Student: This site on bacterial cytidine deaminase mixes aromatic rings with charged side chains and exposed loop backbone. How can a small helical binder cover the greasy parts while satisfying the polar ones?

The target is: MNIEKLIKIAIENLKNSYSPYSKFKVSAVLETKEGELYTGVNIENASYPAGICAERVAIFKAISEGKKDFKRLVLIAEANNKLKIAYPCGICRQVLNEFKTNNFEIIVASSINNYKIYNIDELLPYSFGSKDMED

The 83-residue starting minibinder is: GPLSKEEIAERLRELLEVVEEFARTEDRDVLEEAMEMAMTLAGDIRERQAASDDADEDLYDWSQMAMGAHEYLEAMEAYYAAH

Modelled complex:
């Protein structure tokens, strides 16, 4: 599936966001190497630790169905009725790093025609990984 | 009252400095200080966000930074408890 079609799906799902506190809607679309799609939106909570970001929703749905070979993740946000680029937060970058595969692309978009493509290593200038746990 | 946007920005700068000090020194007292600062700031930002009808991009970004700092510090605390 092409990137623009993935972005369109992500935009369509923004309405399902539960973001009464920040008023920032975030939508994620995860594509597996087999071409399966898993969507997620941010789900906020008054207690910050009880919330979950859009990309974790999408990733954990795929993992819970036994899918671990990821090709692309698309992220888009909406605030004040305008589409905006959203980058993964710190812990979401760590979750993405845990499950990254070769050539896993992170796409941050503000429209079907305006997006940037990263690999996860470009987004993790400060990361905590399994190496830190090995001692 | 709720913190102003300027006060939140200053508290975030202070938090990031303490996090950098911890990263440099690995001092457990600094770790504990940073964790408390991060959670308090995240709550203060959430409170200001809840009082507004509109999304504020700075508050959103700053909340992600404060929450990310706390999550990093929790991971480090768990690491030290295992060692």
């Amino acid at each position: 599936m092409n990137i623009e079609k993935l972005i369109k799906i992500a935009i369509e799902n923004l309405k399902n966001s539960y973001s009464p506190y920040s008023k920032f809607k975030v939508s994620a679309v995860l594509e597996t190497k087999e071409g399966e799609l898993y969507t997620g939106v941010n789900i906020e909570n008054a207690s910050y630790p009880a919330g979950i970001c859009a990309e974790r929703v999408a990733i954990f749905k795929a993992i819970s169905e036994g899918k671990k070979d990821f090709k692309r993740l698309v992220l888009i946000a909406e605030a004040n009725n305008k589409l905006k680029i959203a980058y993964p937060c710190g812990i979401c970058r760590q979750v993405l790093n845990e499950f990254k595969t070769n050539n896993f692309e992170i796409i941050v978009a503000s429209s079907i025609n305006n997006y940037k493509i990263y690999n996860i290593d470009e987004l993790l200038p400060y990361s905590f990984g399994s190496k830190d746990m090995e001692d | 009252g709720p913190l102003s946007k300027e006060e939140i920005a200053e508290r975030l700068r202070e938090l990031l400095e303490v996090v950098e000090e911890f990263a440099r020194t690995e001092d457990r007292d600094v770790l504990e200080e940073a964790m408390e600062m991060a959670m308090t700031l995240a709550g203060d930002i959430r409170e200001r966000q809840a009082a507004s009808d509109d999304a504020d991009e700075d508050l959103y970004d700053w909340s992600q930074m404060a929450m990310g700092a706390h999550e990093y510090l929790e991971a480090m605390e768990a690491y030290y408890a295992a060692h």

Tutor: Substitutions in the binder let us explore that, each round being compared with the current lead. Every structure and outcome here is computed, and none is measured.

Student: The first round is D53E+Y80F. Loop residue D53 grazes target K23, while Y80, in helix 3, has no steady target contact.

Tutor: The pair gives a predicted gain and becomes the current lead. E53 still only grazes K23 and F80 makes no steady contact, though binder M39 now packs on target P49. Neither substitution can be credited alone.

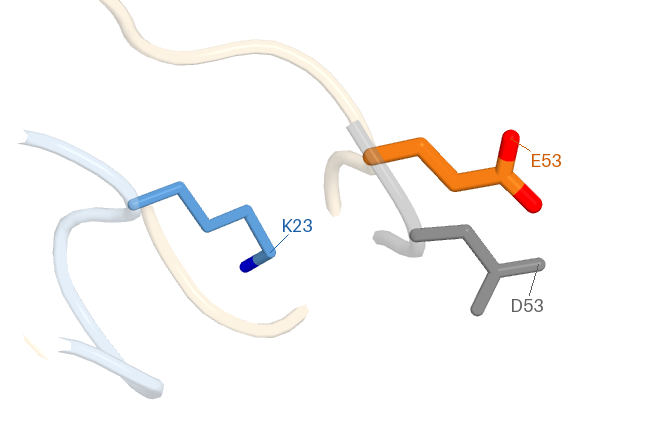
D53E beside target K23, with the old side chain gray, the new one orange and target residues blue. These views use one predicted model apiece and draw its polar contacts as dashes; the text goes by what most predictions agree on, which may be fewer bonds.

Student: What about Q49E, in helix 2? The glutamine packs on target Y21, S22 and Y48, and hydrogen-bonds to Y48 and, through backbone, to K23.

Tutor: That is a predicted loss. Glutamate keeps the Y21, S22 and K23 contacts but loses Y48. A neutral amide, able to donate as well as accept hydrogen bonds, probably suits this spot better than a charge.

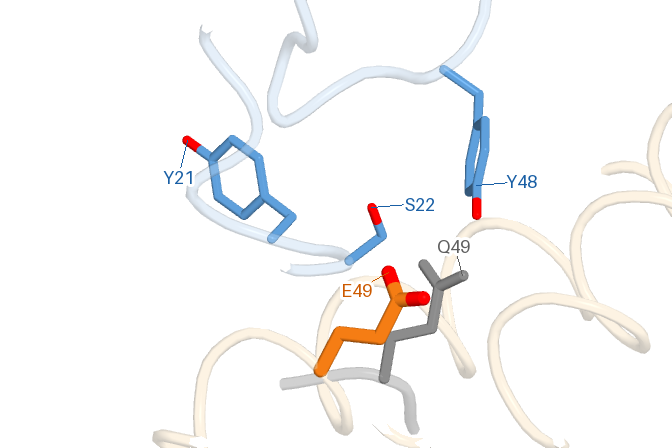
Q49E with target Y21, S22 and Y48.

Student: Next is M65F, in helix 3, where methionine just brushes target F128.

Tutor: A predicted loss follows. The ring finds no steady contact and the binder shifts, perhaps because a rigid side chain fits less easily here.

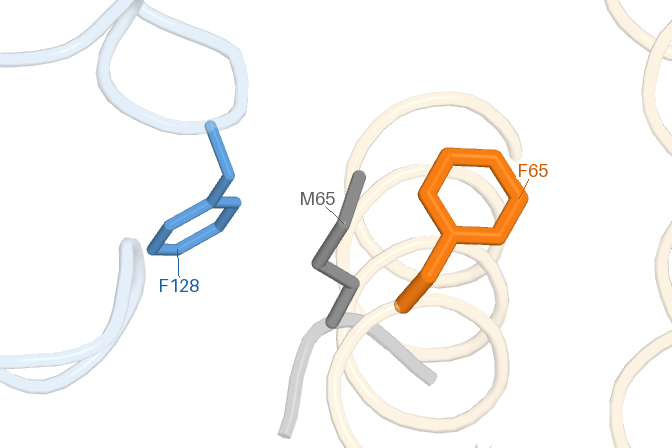
M65F near target F128.

Student: And D58N+Y60D, both in helix 3? D58 has no steady target contact, and Y60 lies against target S22 and F24.

Tutor: The predicted loss is large, and no reliable binding arrangement emerges. Replacing a ring with a short carboxylate plausibly uncovers F24, but this pair cannot apportion the blame.

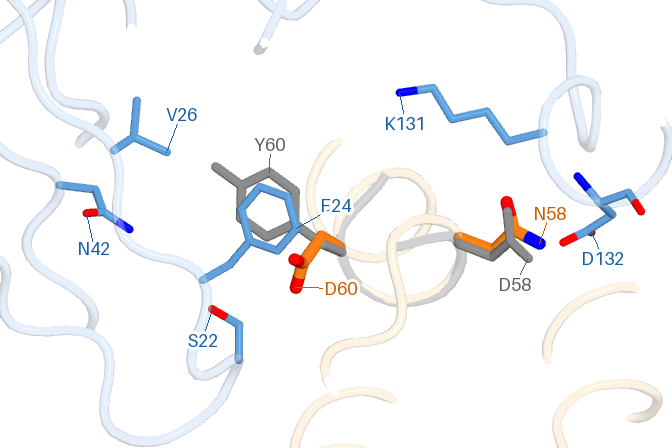
Y60D+D58N laid onto the earlier design's pose, with target residues including S22, F24 and V26.

Student: W62T replaces a helix 3 tryptophan that has no lasting contact with the target.

Tutor: It brings a large predicted loss, with the binder's placement uncertain. Interface contacts don't explain this; the tryptophan may support the binder's own fold.

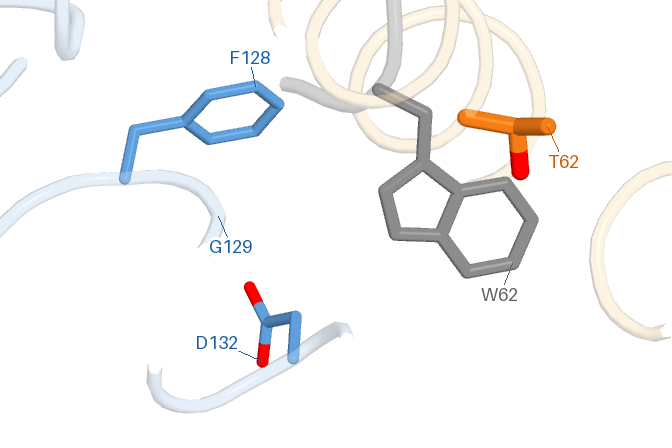
W62T with target F128, G129 and D132.

Student: How does Q49L+E57F fare? Q49 has the contacts we discussed, and E57, in helix 3, packs on target F24 and forms a salt bridge with K84.

Tutor: It suffers a large predicted loss and has no dependable pose. Neither new side chain can hydrogen-bond or pair with a charge, which may be why, though either substitution could be responsible.

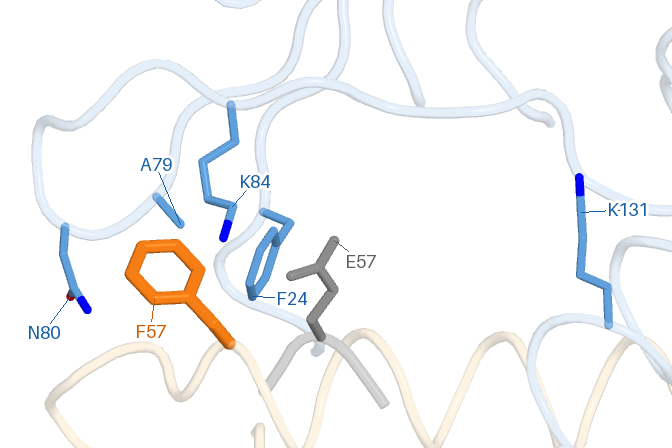
E57F with target residues including F24, N80 and K84.

Student: Now D58N alone, at that position without steady target contact.

Tutor: We get a predicted loss, and asparagine makes no steady contact either. Aspartate's charge may help stabilize the start of the helix. The loss is smaller than with D58N+Y60D, suggesting that Y60D added harm of its own.

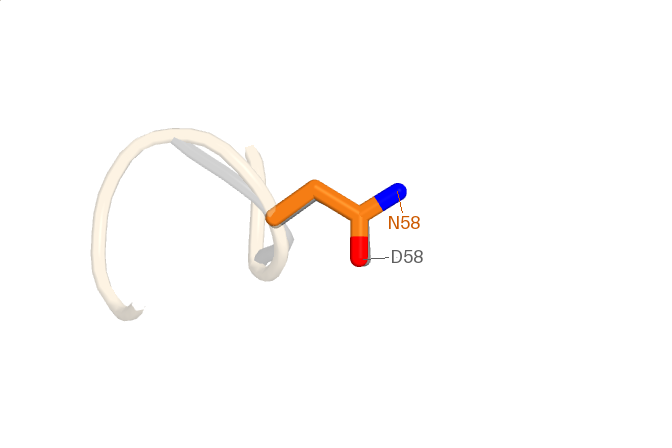
D58N, with the old binder laid onto the new pose and no target residue close enough to draw.

Student: What of M67Y, in helix 3? The methionine rests on target Y48.

Tutor: The result is a predicted loss. Tyrosine touches target Y48 and I91, and binder A50 reaches target Y21, but the pose moves. The ring may win those contacts at the expense of the overall fit.

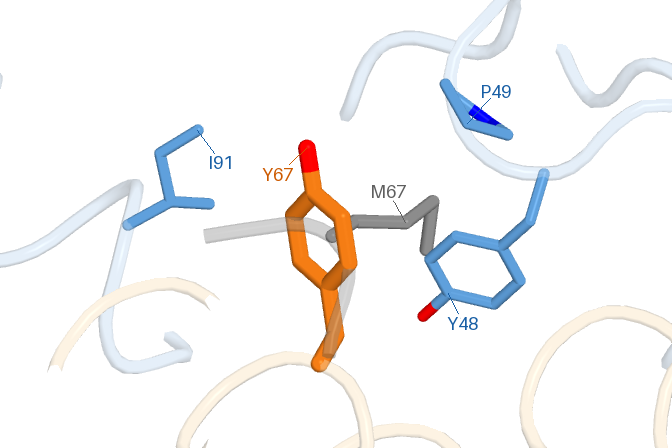
M67Y with target Y48, P49 and I91.

Student: Then E53D+A55P, in the loop. E53 skims target K23; A55 packs on target K23 and F24 and makes a backbone hydrogen bond to N80.

Tutor: This is a large predicted loss, leaving no trustworthy pose. Proline restricts the backbone and lacks an amide hydrogen, so it may disrupt the loop. Its effect isn't separated from the return to aspartate, however.

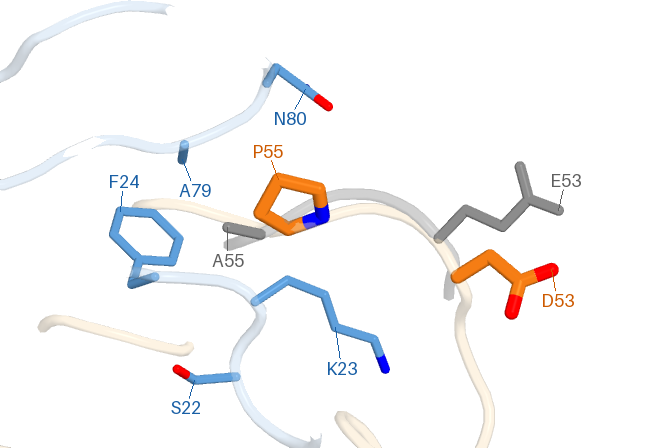
A55P+E53D with target residues including K23, F24 and N80.

Student: A42L changes a helix 2 alanine that only just reaches target Y48.

Tutor: It yields a predicted gain and joins the current lead. Leucine packs on both Y48 and P49 of the target, probably filling hydrophobic space that a methyl group leaves open.

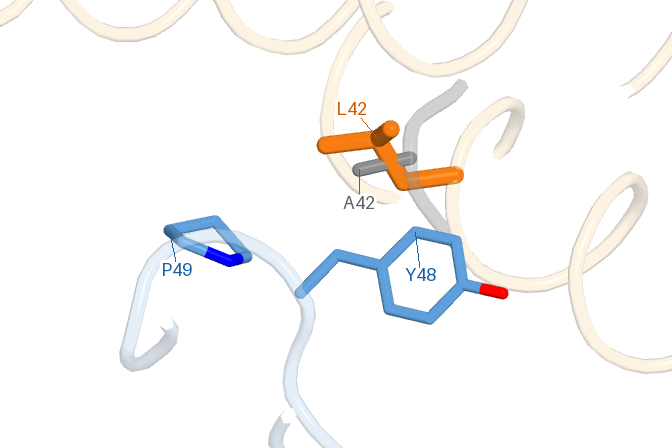
A42L with target Y48 and P49.

Student: And R46F, also in helix 2? The arginine lies along target Y21, A46 and Y48.

Tutor: Here the predicted loss is large. Phenylalanine touches the same residues, and binder E71 gains a hydrogen bond to the backbone of target I91. But binder L42 leaves target P49, binder L16 leaves target M133, and Q49 loses its bond to Y48. A rigid ring seems to unsettle neighbours that flexible arginine accommodates.

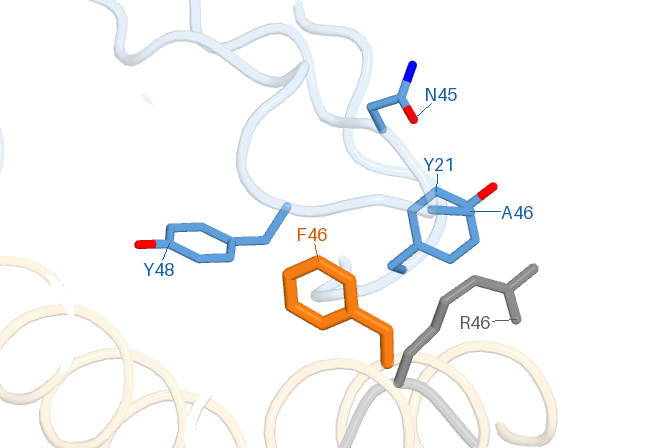
R46F with target Y21, N45, A46 and Y48.

Student: What happens with E71S, in helix 3? The glutamate forms a salt bridge with target R56 and packs on I91.

Tutor: A predicted gain, so it is carried into the current lead. Serine keeps the I91 contact, while the salt bridge disappears, as does binder L16's contact with target M133. The contacts don't explain the gain; possibly burying the carboxylate costs more than the bridge repays.

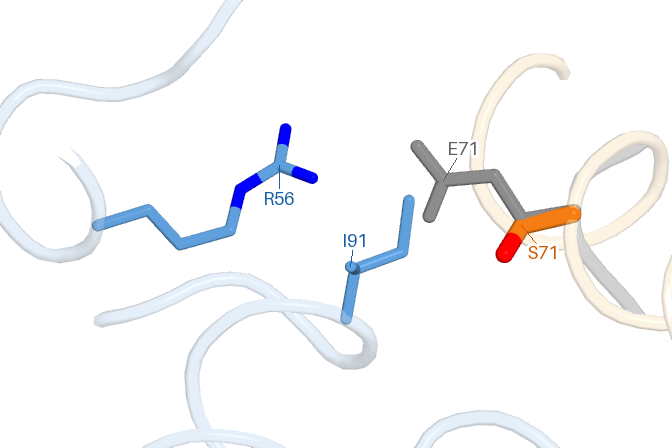
E71S with target R56 and I91.

Student: Q49E comes up on this new background. Glutamine now packs on target Y21 and S22, with its bonds to K23 and Y48 in place.

Tutor: Again there is a predicted loss, and the bond to Y48 goes. Binder S63 bonds to Y48 instead, binder L16 meets target F128, and R46 moves a hydrogen bond from the backbone of target A46 to that of N45. These apparently don't make up for the amide.

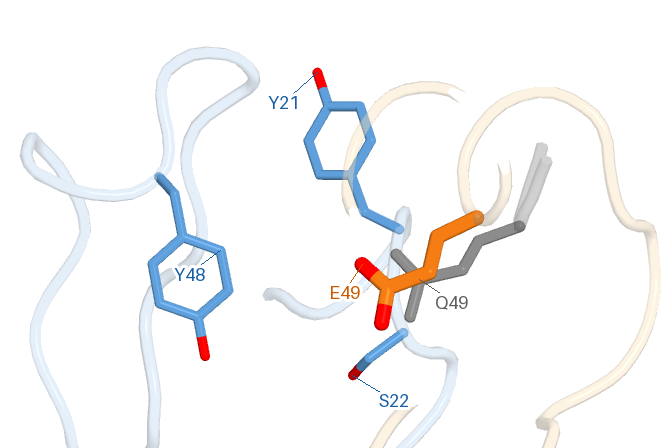
Q49E beside target Y21, S22 and Y48.

Student: How about S63G, in helix 3, where serine sits against target Y48?

Tutor: The prediction is essentially unchanged, so the current lead keeps serine. Binder G63 and Q64 make backbone hydrogen bonds to Y48, and binder M67 reaches target P49. Meanwhile Q49 loses its bond to Y48 and R46 switches to target N45. The changes may simply cancel.

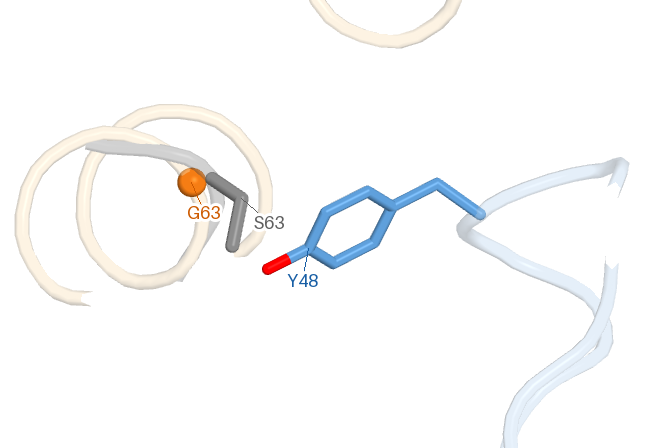
S63G with target Y48.

Student: Next, R46Y. The arginine packs on target Y21, A46 and Y48 and hydrogen-bonds to the A46 backbone.

Tutor: That produces a large predicted loss. Tyrosine keeps Y21 and Y48 but loses A46, and the pose shifts. Binder M39 gains Y48, yet L42 loses P49, S63 leaves Y48 and Q49's bond to it breaks. As with phenylalanine, a ring seems a poor replacement for a long, flexible cation.

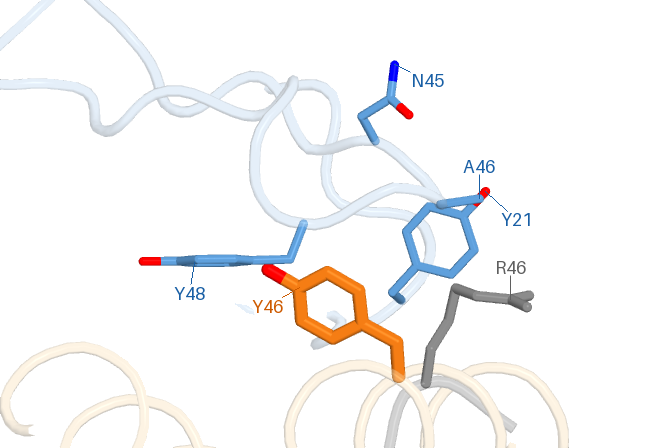
R46Y with target Y21, N45, A46 and Y48.

Student: And M35L+Q49E? M35, in helix 2, has no steady target contact, while Q49 still engages target Y21, S22, K23 and Y48.

Tutor: Together they give a predicted loss. L35 makes no steady contact and E49 loses the Y48 bond. Binder S63 and Q64 bond to Y48, R46 switches to target N45, and L42 comes off P49. Q49E alone could account for the loss, leaving M35L's effect unknown.

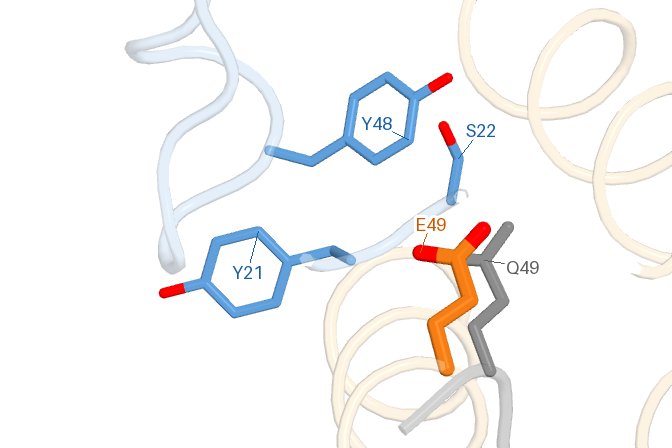
Q49E among target Y21, S22 and Y48.

Student: Which design is best overall?

Tutor: The one carrying A42L+D53E+E71S+Y80F, a large predicted gain over the start, with a confidently modelled interface.

Its sequence is: GPLSKEEIAERLRELLEVVEEFARTEDRDVLEEAMEMAMTLLGDIRERQAASEDADEDLYDWSQMAMGAHSYLEAMEAYFAAH

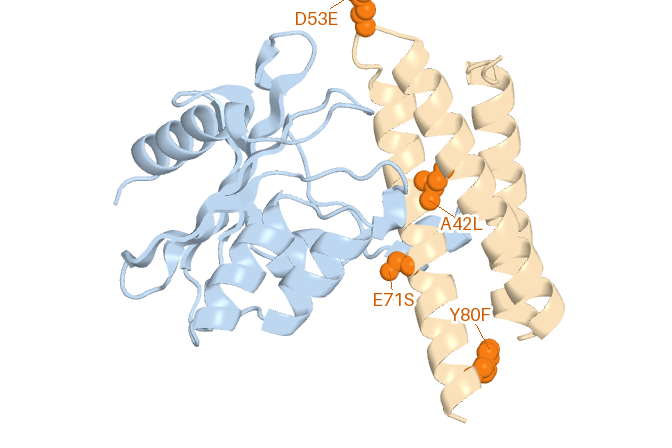
The final complex, with the target pale blue, the binder pale orange and side chains that differ from the start as orange spheres.

Student: So what does this target want from a binder?

Tutor: The predictions favor nonpolar cover for target Y48 and P49. Leucine at binder position 42 is the clearest example, accompanied by M39, M67, S63 and H70. Beside target Y21 and Y48, they favor flexible polar side chains: arginine at 46 and neutral glutamine at 49. Near target I91, small serine is preferred to glutamate at 71.

Along the target's S22 to F24 stretch, the favored design keeps backbone hydrogen bonds from binder Q49 and S52 to K23, a small A55 bonded to target N80, an aromatic Y60 on F24, and an acidic E57 paired with target K84. The evidence for 55, 57 and 60 comes from paired substitutions, so it is less certain.

The predictions argue against aromatic rings at binder positions 46, 65 and 67 and against glutamate at 49. They also favor keeping W62 and D58, although neither steadily touches the target.